# An antibody against a helix and its neighbouring strands

The surface this antibody Fv covers consists of a helix and adjacent strands, where small hydrophobic side chains lie among acidic groups and arginines. It belongs to ketohydroxyglutarate aldolase from Actinokineospora, and the sequence used may be a single domain.

Target: MSEDPVERVLVVLADSGLARLPEVVAGLEAAGLRVDEVLDSVGVISGAVAVDAVSALAEVDGVEAIEPITTFQLPEPGSDVQ

Starting antibody: VH: QVQLTESGPGLVAPSQSLSITCTVSGFSLEFSQVHWVRQPPGKGLEWLVVIGSDDNKDYNSALKSRLSISKDNSKSQVFLKMNSLQTDDTAMYYCARGYAMDYWGQGTTLTVSS VL: DIELTQSPATLSVTPGDSVSLSCRASQSVSSFLHWYQQKSHESPRLLIKYANIRESGIPSRFSGSGSGTDFTLSINSVETEDFGMYFCQQNQTPPWTFGGGTKLEIK

Computed backbone of the complex, before any changes:
Amino acid sequence: MSEDPVERVLVVLADSGLARLPEVVAGLEAAGLRVDEVLDSVGVISGAVAVDAVSALAEVDGVEAIEPITTFQLPEPGSDVQ
Amino acid sequence: QVQLTESGPGLVAPSQSLSITCTVSGFSLEFSQVHWVRQPPGKGLEWLVVIGSDDNKDYNSALKSRLSISKDNSKSQVFLKMNSLQTDDTAMYYCARGYAMDYWGQGTTLTVSS
Amino acid sequence: DIELTQSPATLSVTPGDSVSLSCRASQSVSSFLHWYQQKSHESPRLLIKYANIRESGIPSRFSGSGSGTDFTLSINSVETEDFGMYFCQQNQTPPWTFGGGTKLEIK
Repeated sequence: MSEDPVERVLVVLADSGLARLPEVVAGLEAAGLRVDEVLDSVGVISGAVAVDAVSALAEVDGVEAIEPITTFQLPEPGSDVQ
Repeated sequence: QVQLTESGPGLVAPSQSLSITCTVSGFSLEFSQVHWVRQPPGKGLEWLVVIGSDDNKDYNSALKSRLSISKDNSKSQVFLKMNSLQTDDTAMYYCARGYAMDYWGQGTTLTVSS
Repeated sequence: DIELTQSPATLSVTPGDSVSLSCRASQSVSSFLHWYQQKSHESPRLLIKYANIRESGIPSRFSGSGSGTDFTLSINSVETEDFGMYFCQQNQTPPWTFGGGTKLEIK
């Protein structure tokens, strides 16, 4: 891993963030999130971010929590997980 | 700098299969998704498939039975296969990075002709 | 599938004119609507993401507006390098779909 390690995260949205979802997505991107999926029905955004930028994600208006995605020992059927 | 480069066979006979490769640099496939999009000559863009950073895949349902996608993170390559080619599969084929498709390759032309 | 209808199909203008290009979705895409420019013999280039966020490096004469089903790309004072095709694209609901495009051409 490089000296700027990258972490996969789930961004959990507050109700106020769900009401402004595209704005929150754009704010997260500006804070350094590489968005993978926007799951508006469950109120989460998945993606990757430099570890030292995780705190900036948490300060985006509409974000309730940032949760790391740290377990990949159970791949979905048909996927290659590494 | 982010780059995507497509490579493929150029000319293929009907009923055969397409295999094309997208080689990427300047980002990791472990942390970004890649799409395939095609454009027939003089026509608009058609989304084909995406492979996510976690190898999750989603397909254009109209083409799903003929498409497969895979990747090799260590080689920075994404592979598209399309079976049962017909002349109306003739198009420019692009790979593109990201949820909003912010970087595109230059494309590779596929001609399906006898 | 969500259909995106772009109008007009062709827009003929003189450099310096200001123009608006329309994209209408068959059902709401919220603000998950993006605009691309494609010049002759080139790949698409992202201009506007999430309806109204200009991509880095895109000139300020480009702007986007709208939400739900009706979206507009505006170009203030068209320059000669702006002629080409413009596509909208939605990623609210799979499959991702593109509009049919608007050709911006010199009058």

All structures and binding outcomes here are computed, not measured. The prefixes H: and L: mark the antibody's heavy and light chains, target residues have none, and numbering is sequential along each chain. Each candidate is made from the template, the best design so far, and replaces it only if predicted to bind better.

## CDR-H2 and the light-chain loops

True or false: H:D55K in CDR-H2 with L:F32Y in CDR-L1 strengthens predicted binding of the starting antibody, which has no reliable pose? False; it gets weaker. The pose stays uncertain, so contacts cannot say why.

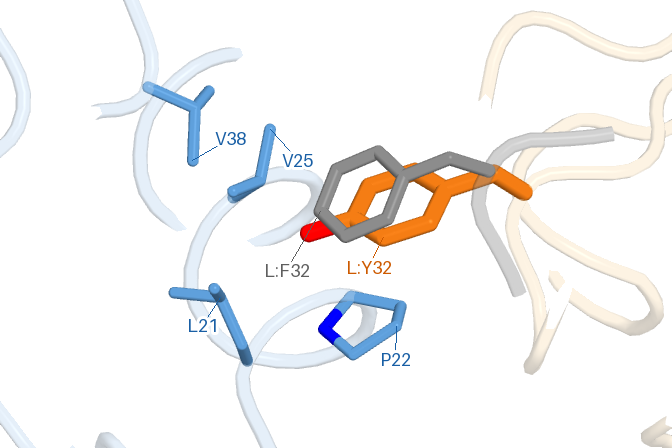
L:F32Y with target L21, P22, V25 and V38; close-ups show the old side chain in gray, the new in orange and the target in blue. Only one of the repeated predictions is pictured each time, with dashes for its possible hydrogen bonds; only those that persist from model to model count as bonds in the text.

Does pairing H:D54F in CDR-H2 with L:Y50L in CDR-L2, both sites without known contacts, damage modelled binding? It does; binding suffers, and again no dependable pose emerges.

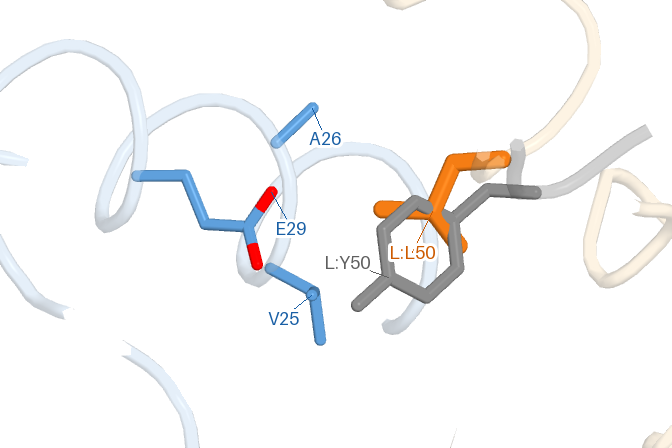
L:Y50L with target V25, A26 and E29.

Is L:Q92V, at an equally unplaced site in CDR-L3, predicted to bind less well than the template? Yes, less well, with no settled interface to explain it.

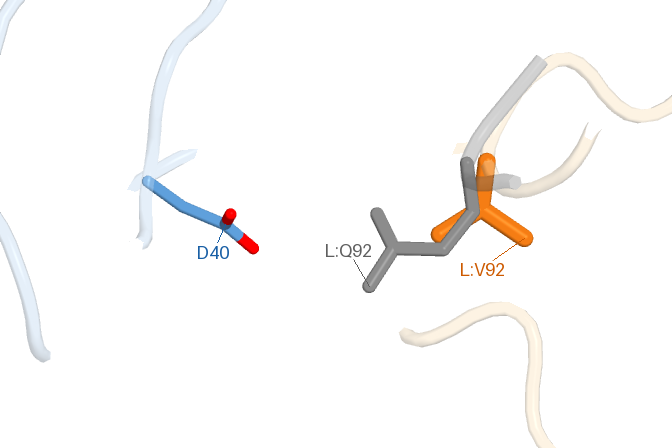
L:Q92V with target D40.

What does H:K57Y in CDR-H2, together with L:F32Y, do to the unplaced antibody's predicted affinity? It reduces it. The pose remains unresolved, and the starting antibody is still the template.

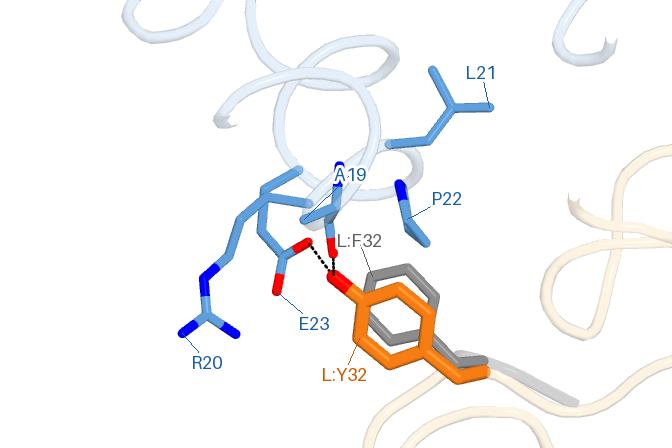
L:F32Y with target A19 through E23, the old binder laid onto the new pose.

True or false: H:D54Y alone, replacing an aspartate with no assigned partner, strengthens predicted binding? True, it improves, and the mutation is kept. The antibody now has a pose, with H:Y54 against R8, D36 and T71. A tyrosine can lie along arginine and would avoid an aspartate's repulsion from D36. Phenylalanine might do likewise, but its effect was entangled with L:Y50L.

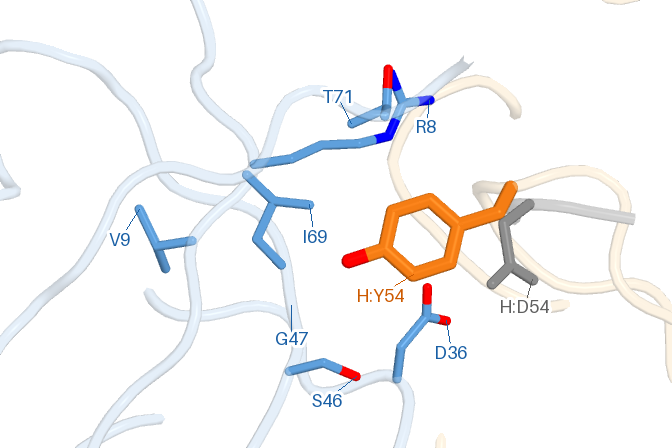
H:D54Y with target residues including R8, D36 and T71.

## The CDR1 and CDR2 loops across strands and helix

H:S32 in CDR-H1 hydrogen-bonds to R34, and L:F32 rests on L21 and V38. Do H:S32N and L:F32W damage modelled binding? They don't; it improves, and both join the template.

L:W32 extends its reach to P22 and V25, while H:N32 only grazes R34. H:D102 gains a salt bridge to R34, although hydrogen bonds from H:Q33 to D36 and H:S53 to R8 disappear. The larger ring plausibly covers the hydrophobic patch better, but neither mutation is tested alone.

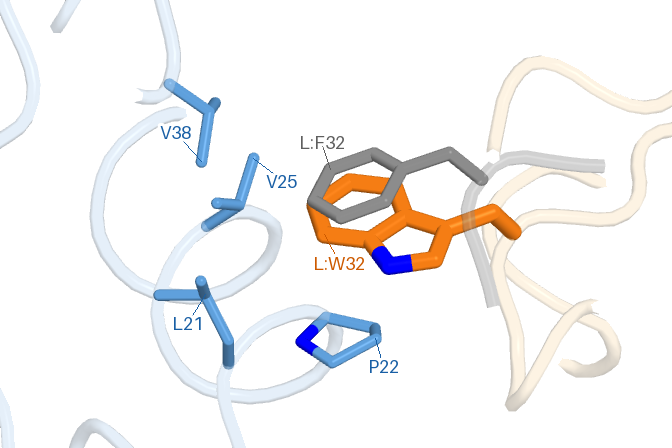
L:F32W with target L21, P22, V25 and V38.

H:G52 in CDR-H2 just brushes D36. Is H:G52Q predicted to bind less well than the template? Yes, less well. The antibody adopts a different pose, with the glutamine skimming E29. Perhaps this loop, as it stands, cannot fit a side chain there in the old pose.

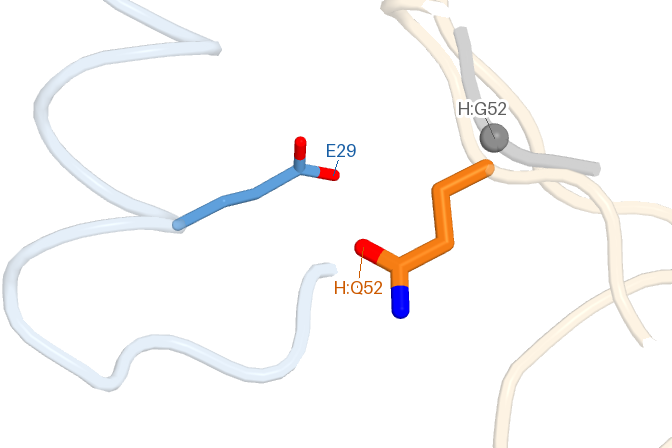
H:G52Q with target E29, the old binder laid onto the new pose.

L:S30 in CDR-L1 grazes P22, while L:Y50 lies against V25, A26 and E29 and hydrogen-bonds to E29. What do L:S30Y and L:Y50F do to predicted affinity? They reduce it sharply, leaving no reliable pose. Losing the hydroxyl that bonds to E29 is a plausible cause, as is added bulk at L:30.

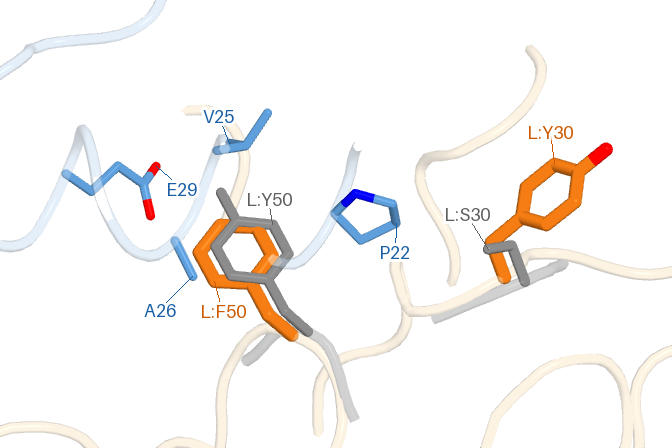
L:Y50F and L:S30Y on the earlier pose, with target P22, V25, A26 and E29.

True or false: L:S30R, at that same light contact with P22, strengthens predicted binding? False; it gets much weaker. The arginine forms a salt bridge with D40, but the pose shifts and the bridge between H:D102 and R34 is lost. The new charge pair seems to come at the expense of the wider fit.

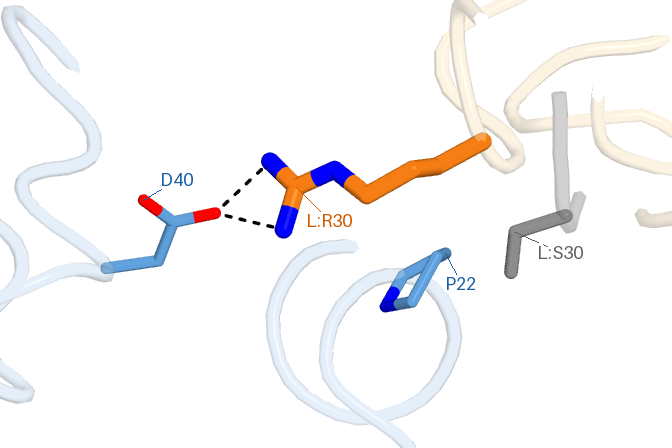
L:S30R with target P22 and D40.

H:F31 in CDR-H1 sits against V6, R8 and A48, and H:G52 brushes D36. Do H:F31W and H:G52Y damage modelled binding? They do, severely, and the antibody can no longer be placed with confidence. Crowding by the larger side chains is possible, but no contacts confirm it.

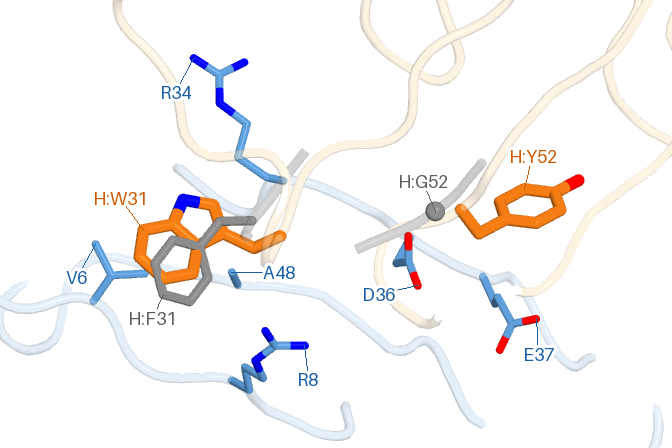
H:F31W and H:G52Y on the earlier pose, with target residues including V6, R8, D36 and A48.

Now H:G52Y, beside D36, comes with L:S31G, which removes a CDR-L1 serine resting on P22. Is this candidate predicted to bind less well? No, about as well, so the template stays. The pose is different: H:Y52 has no lasting contact, and L:G31 grazes P5 and V6. Tyrosine at H:52 is therefore not always costly, which casts some suspicion on H:F31W.

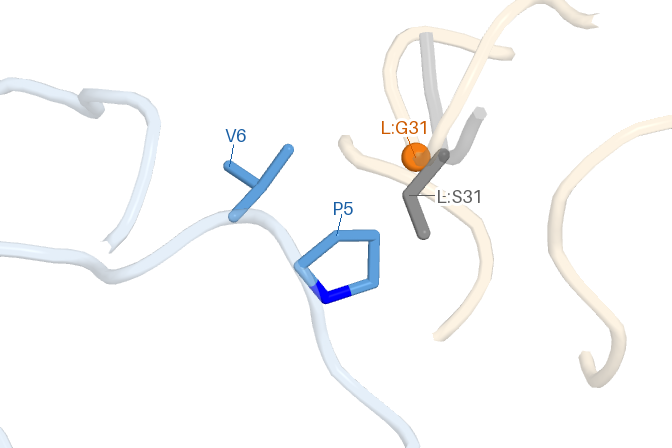
L:S31G with target P5 and V6, the old binder laid onto the new pose.

H:S53 makes backbone and side-chain hydrogen bonds with D36, H:Y54 leans on R8, and L:S31 on P22. What do H:S53L, H:Y54N and L:S31Y do to predicted affinity? They reduce it.

In a shifted pose, H:L53 meets R8 and D36, H:N54 scarcely reaches R8, and L:Y31 stays on P22. H:Q33 regains its hydrogen bond to D36, while H:N56 loses its bond to E37. Giving up the serine's bonds and the H:Y54 ring probably outweighs the gains.

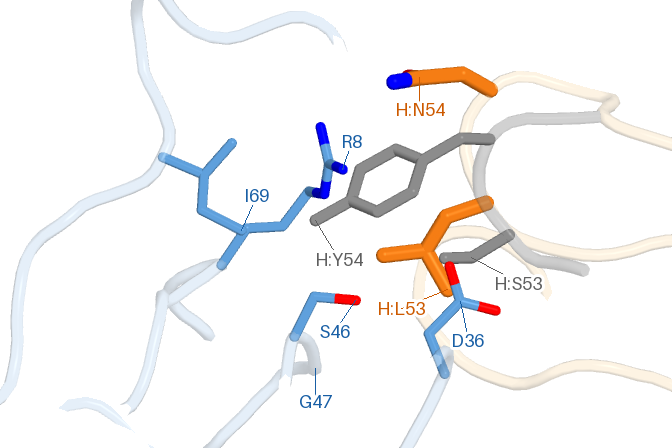
H:S53L and H:Y54N with target residues including R8 and D36.

## Around the helix glutamates and the D36 strand

Neither L:N52 in CDR-L2 nor L:W96 in CDR-L3 touches the target consistently. True or false: L:N52R with L:W96R strengthens predicted binding? True, it improves, and both are carried forward. L:R52 forms a salt bridge with E23, while L:R96 finds no steady partner. The bridge is the visible explanation, though either positive charge might suit this acidic target.

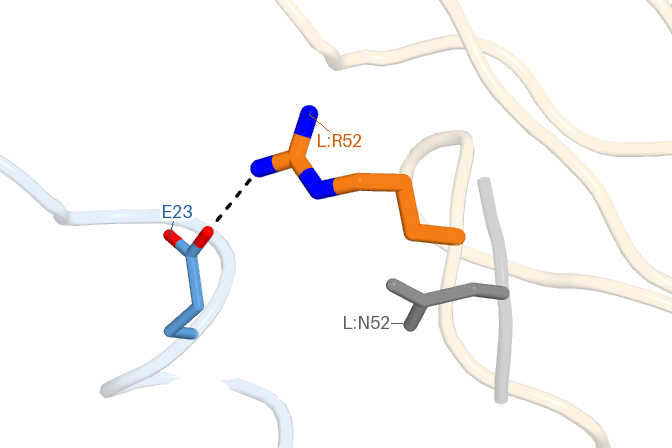
L:N52R with target E23.

H:Y54 now lies against R8 and D36, and framework residue L:K49 forms a salt bridge with E29. Do H:Y54L and L:K49A damage modelled binding? They do, badly, and no reliable pose survives. The pair probably loosens the hold on strands and helix at once, though their shares cannot be separated.

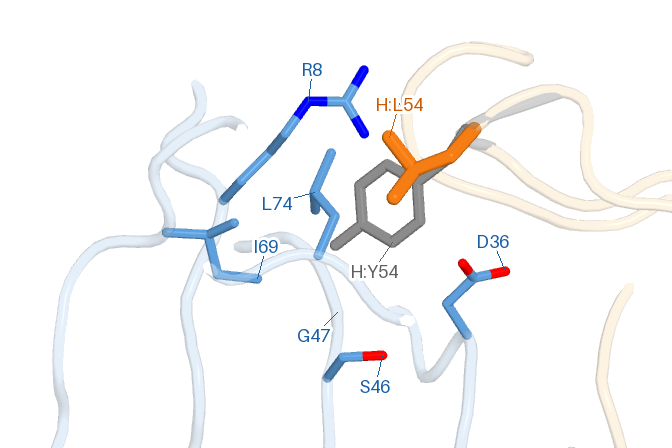
H:Y54L on the earlier pose, with target residues including R8 and D36.

H:Y99 in CDR-H3 covers V35 and V38, and L:S31 rests on P22. Is H:Y99L with L:S31Y predicted to bind less well than the template? Yes, far less well.

H:L99 keeps only V35, and L:Y31 remains on P22. Packing is also lost between H:Y54 and D36, L:W32 and V25, and L:Y50 and A26. Leucine may be too small to span the valines, but L:S31Y, present in an earlier setback, may contribute.

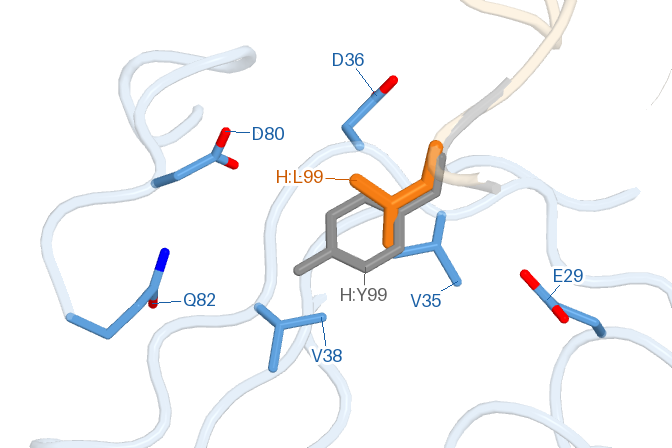
H:Y99L with target residues including V35, D36 and V38.

L:Y50 covers P22, V25, A26 and E29 and hydrogen-bonds to E29, while L:N91 in CDR-L3 has no stable contact. What do L:Y50W and L:N91T do to predicted affinity? They reduce it greatly.

L:W50 keeps the E29 bond but loses A26, L:T91 stays out of contact, and L:W32 gains D40. These modest changes do not explain so large a drop.

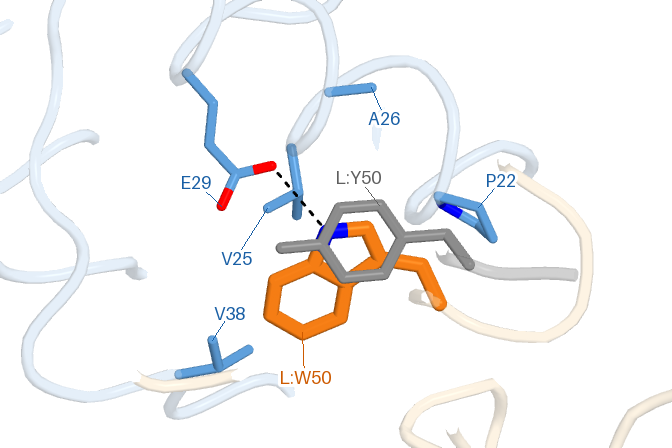
L:Y50W with target P22, V25, A26, E29 and V38.

H:G52 brushes D36, H:N56 in CDR-H2 hydrogen-bonds to E37, and L:R52 pairs with E23. True or false: H:G52Q, H:N56Y and L:R52Y together strengthen predicted binding? True, it improves, and all three are kept.

The pose shifts, and L:Y50 leaves A26. L:Y52 lies over P22 and E23 and hydrogen-bonds to E23, H:Q52 grazes D36 and E37, and H:Y56 has no steady partner. Ring packing plus a hydrogen bond may serve better than the salt bridge, though no mutation can take sole credit. H:G52Q was unfavourable alone, so its cost is apparently either outweighed or relieved here.

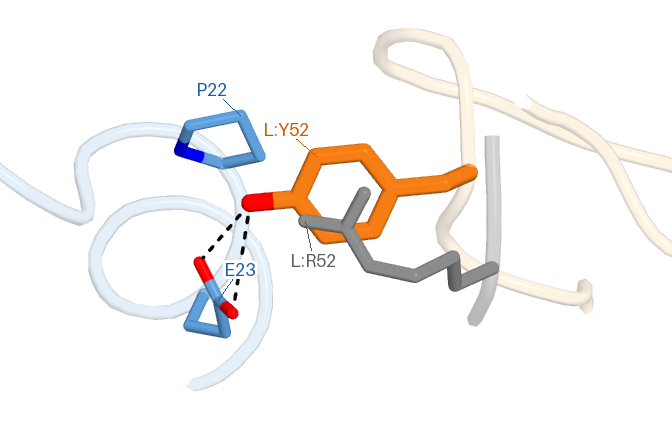
L:R52Y with target P22 and E23.

## The whole interface

This last candidate is the best overall, with a confidently modelled interface and far better predicted binding than the start. It carries H:S32N, H:G52Q, H:D54Y, H:N56Y, L:F32W, L:N52Y and L:W96R.

Final antibody: VH: QVQLTESGPGLVAPSQSLSITCTVSGFSLEFNQVHWVRQPPGKGLEWLVVIQSYDYKDYNSALKSRLSISKDNSKSQVFLKMNSLQTDDTAMYYCARGYAMDYWGQGTTLTVSS VL: DIELTQSPATLSVTPGDSVSLSCRASQSVSSWLHWYQQKSHESPRLLIKYAYIRESGIPSRFSGSGSGTDFTLSINSVETEDFGMYFCQQNQTPPRTFGGGTKLEIK

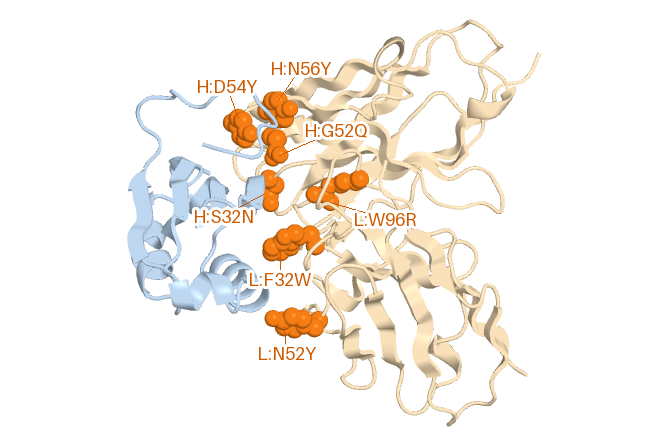
The final complex, with the target pale blue, the binder pale orange and side chains that differ from the start as orange spheres.

Along the strands, the predictions favor aromatic rings backed by polar partners. Tyrosine at H:54, against R8 and D36, is the only gain traced to a single mutation. H:Y99 spans V35 through V38, and H:F31 covers V6, R34, V49 and A50. H:Q33 hydrogen-bonds to the backbone of V35 and D36, and H:S53 to D36.

Along the helix, they favor rings that both pack and hydrogen-bond. L:W32 covers L21, V25 and nearby V38 while bonding to D40, and L:Y50 and L:Y52 bond to E29 and E23 respectively. L:I53 adds hydrophobic cover, and L:K49 supplies a positive partner for E29.

The predictions argue against replacing H:Y54 or H:Y99 with smaller side chains, substituting L:Y50 or H:F31, removing the polar groups of H:S53 or L:K49, and adding bulk at L:30 or L:31. Most of these warnings rest on combined mutations, so they are tentative. Above all, the predictions favor new contacts that leave strands and helix engaged together.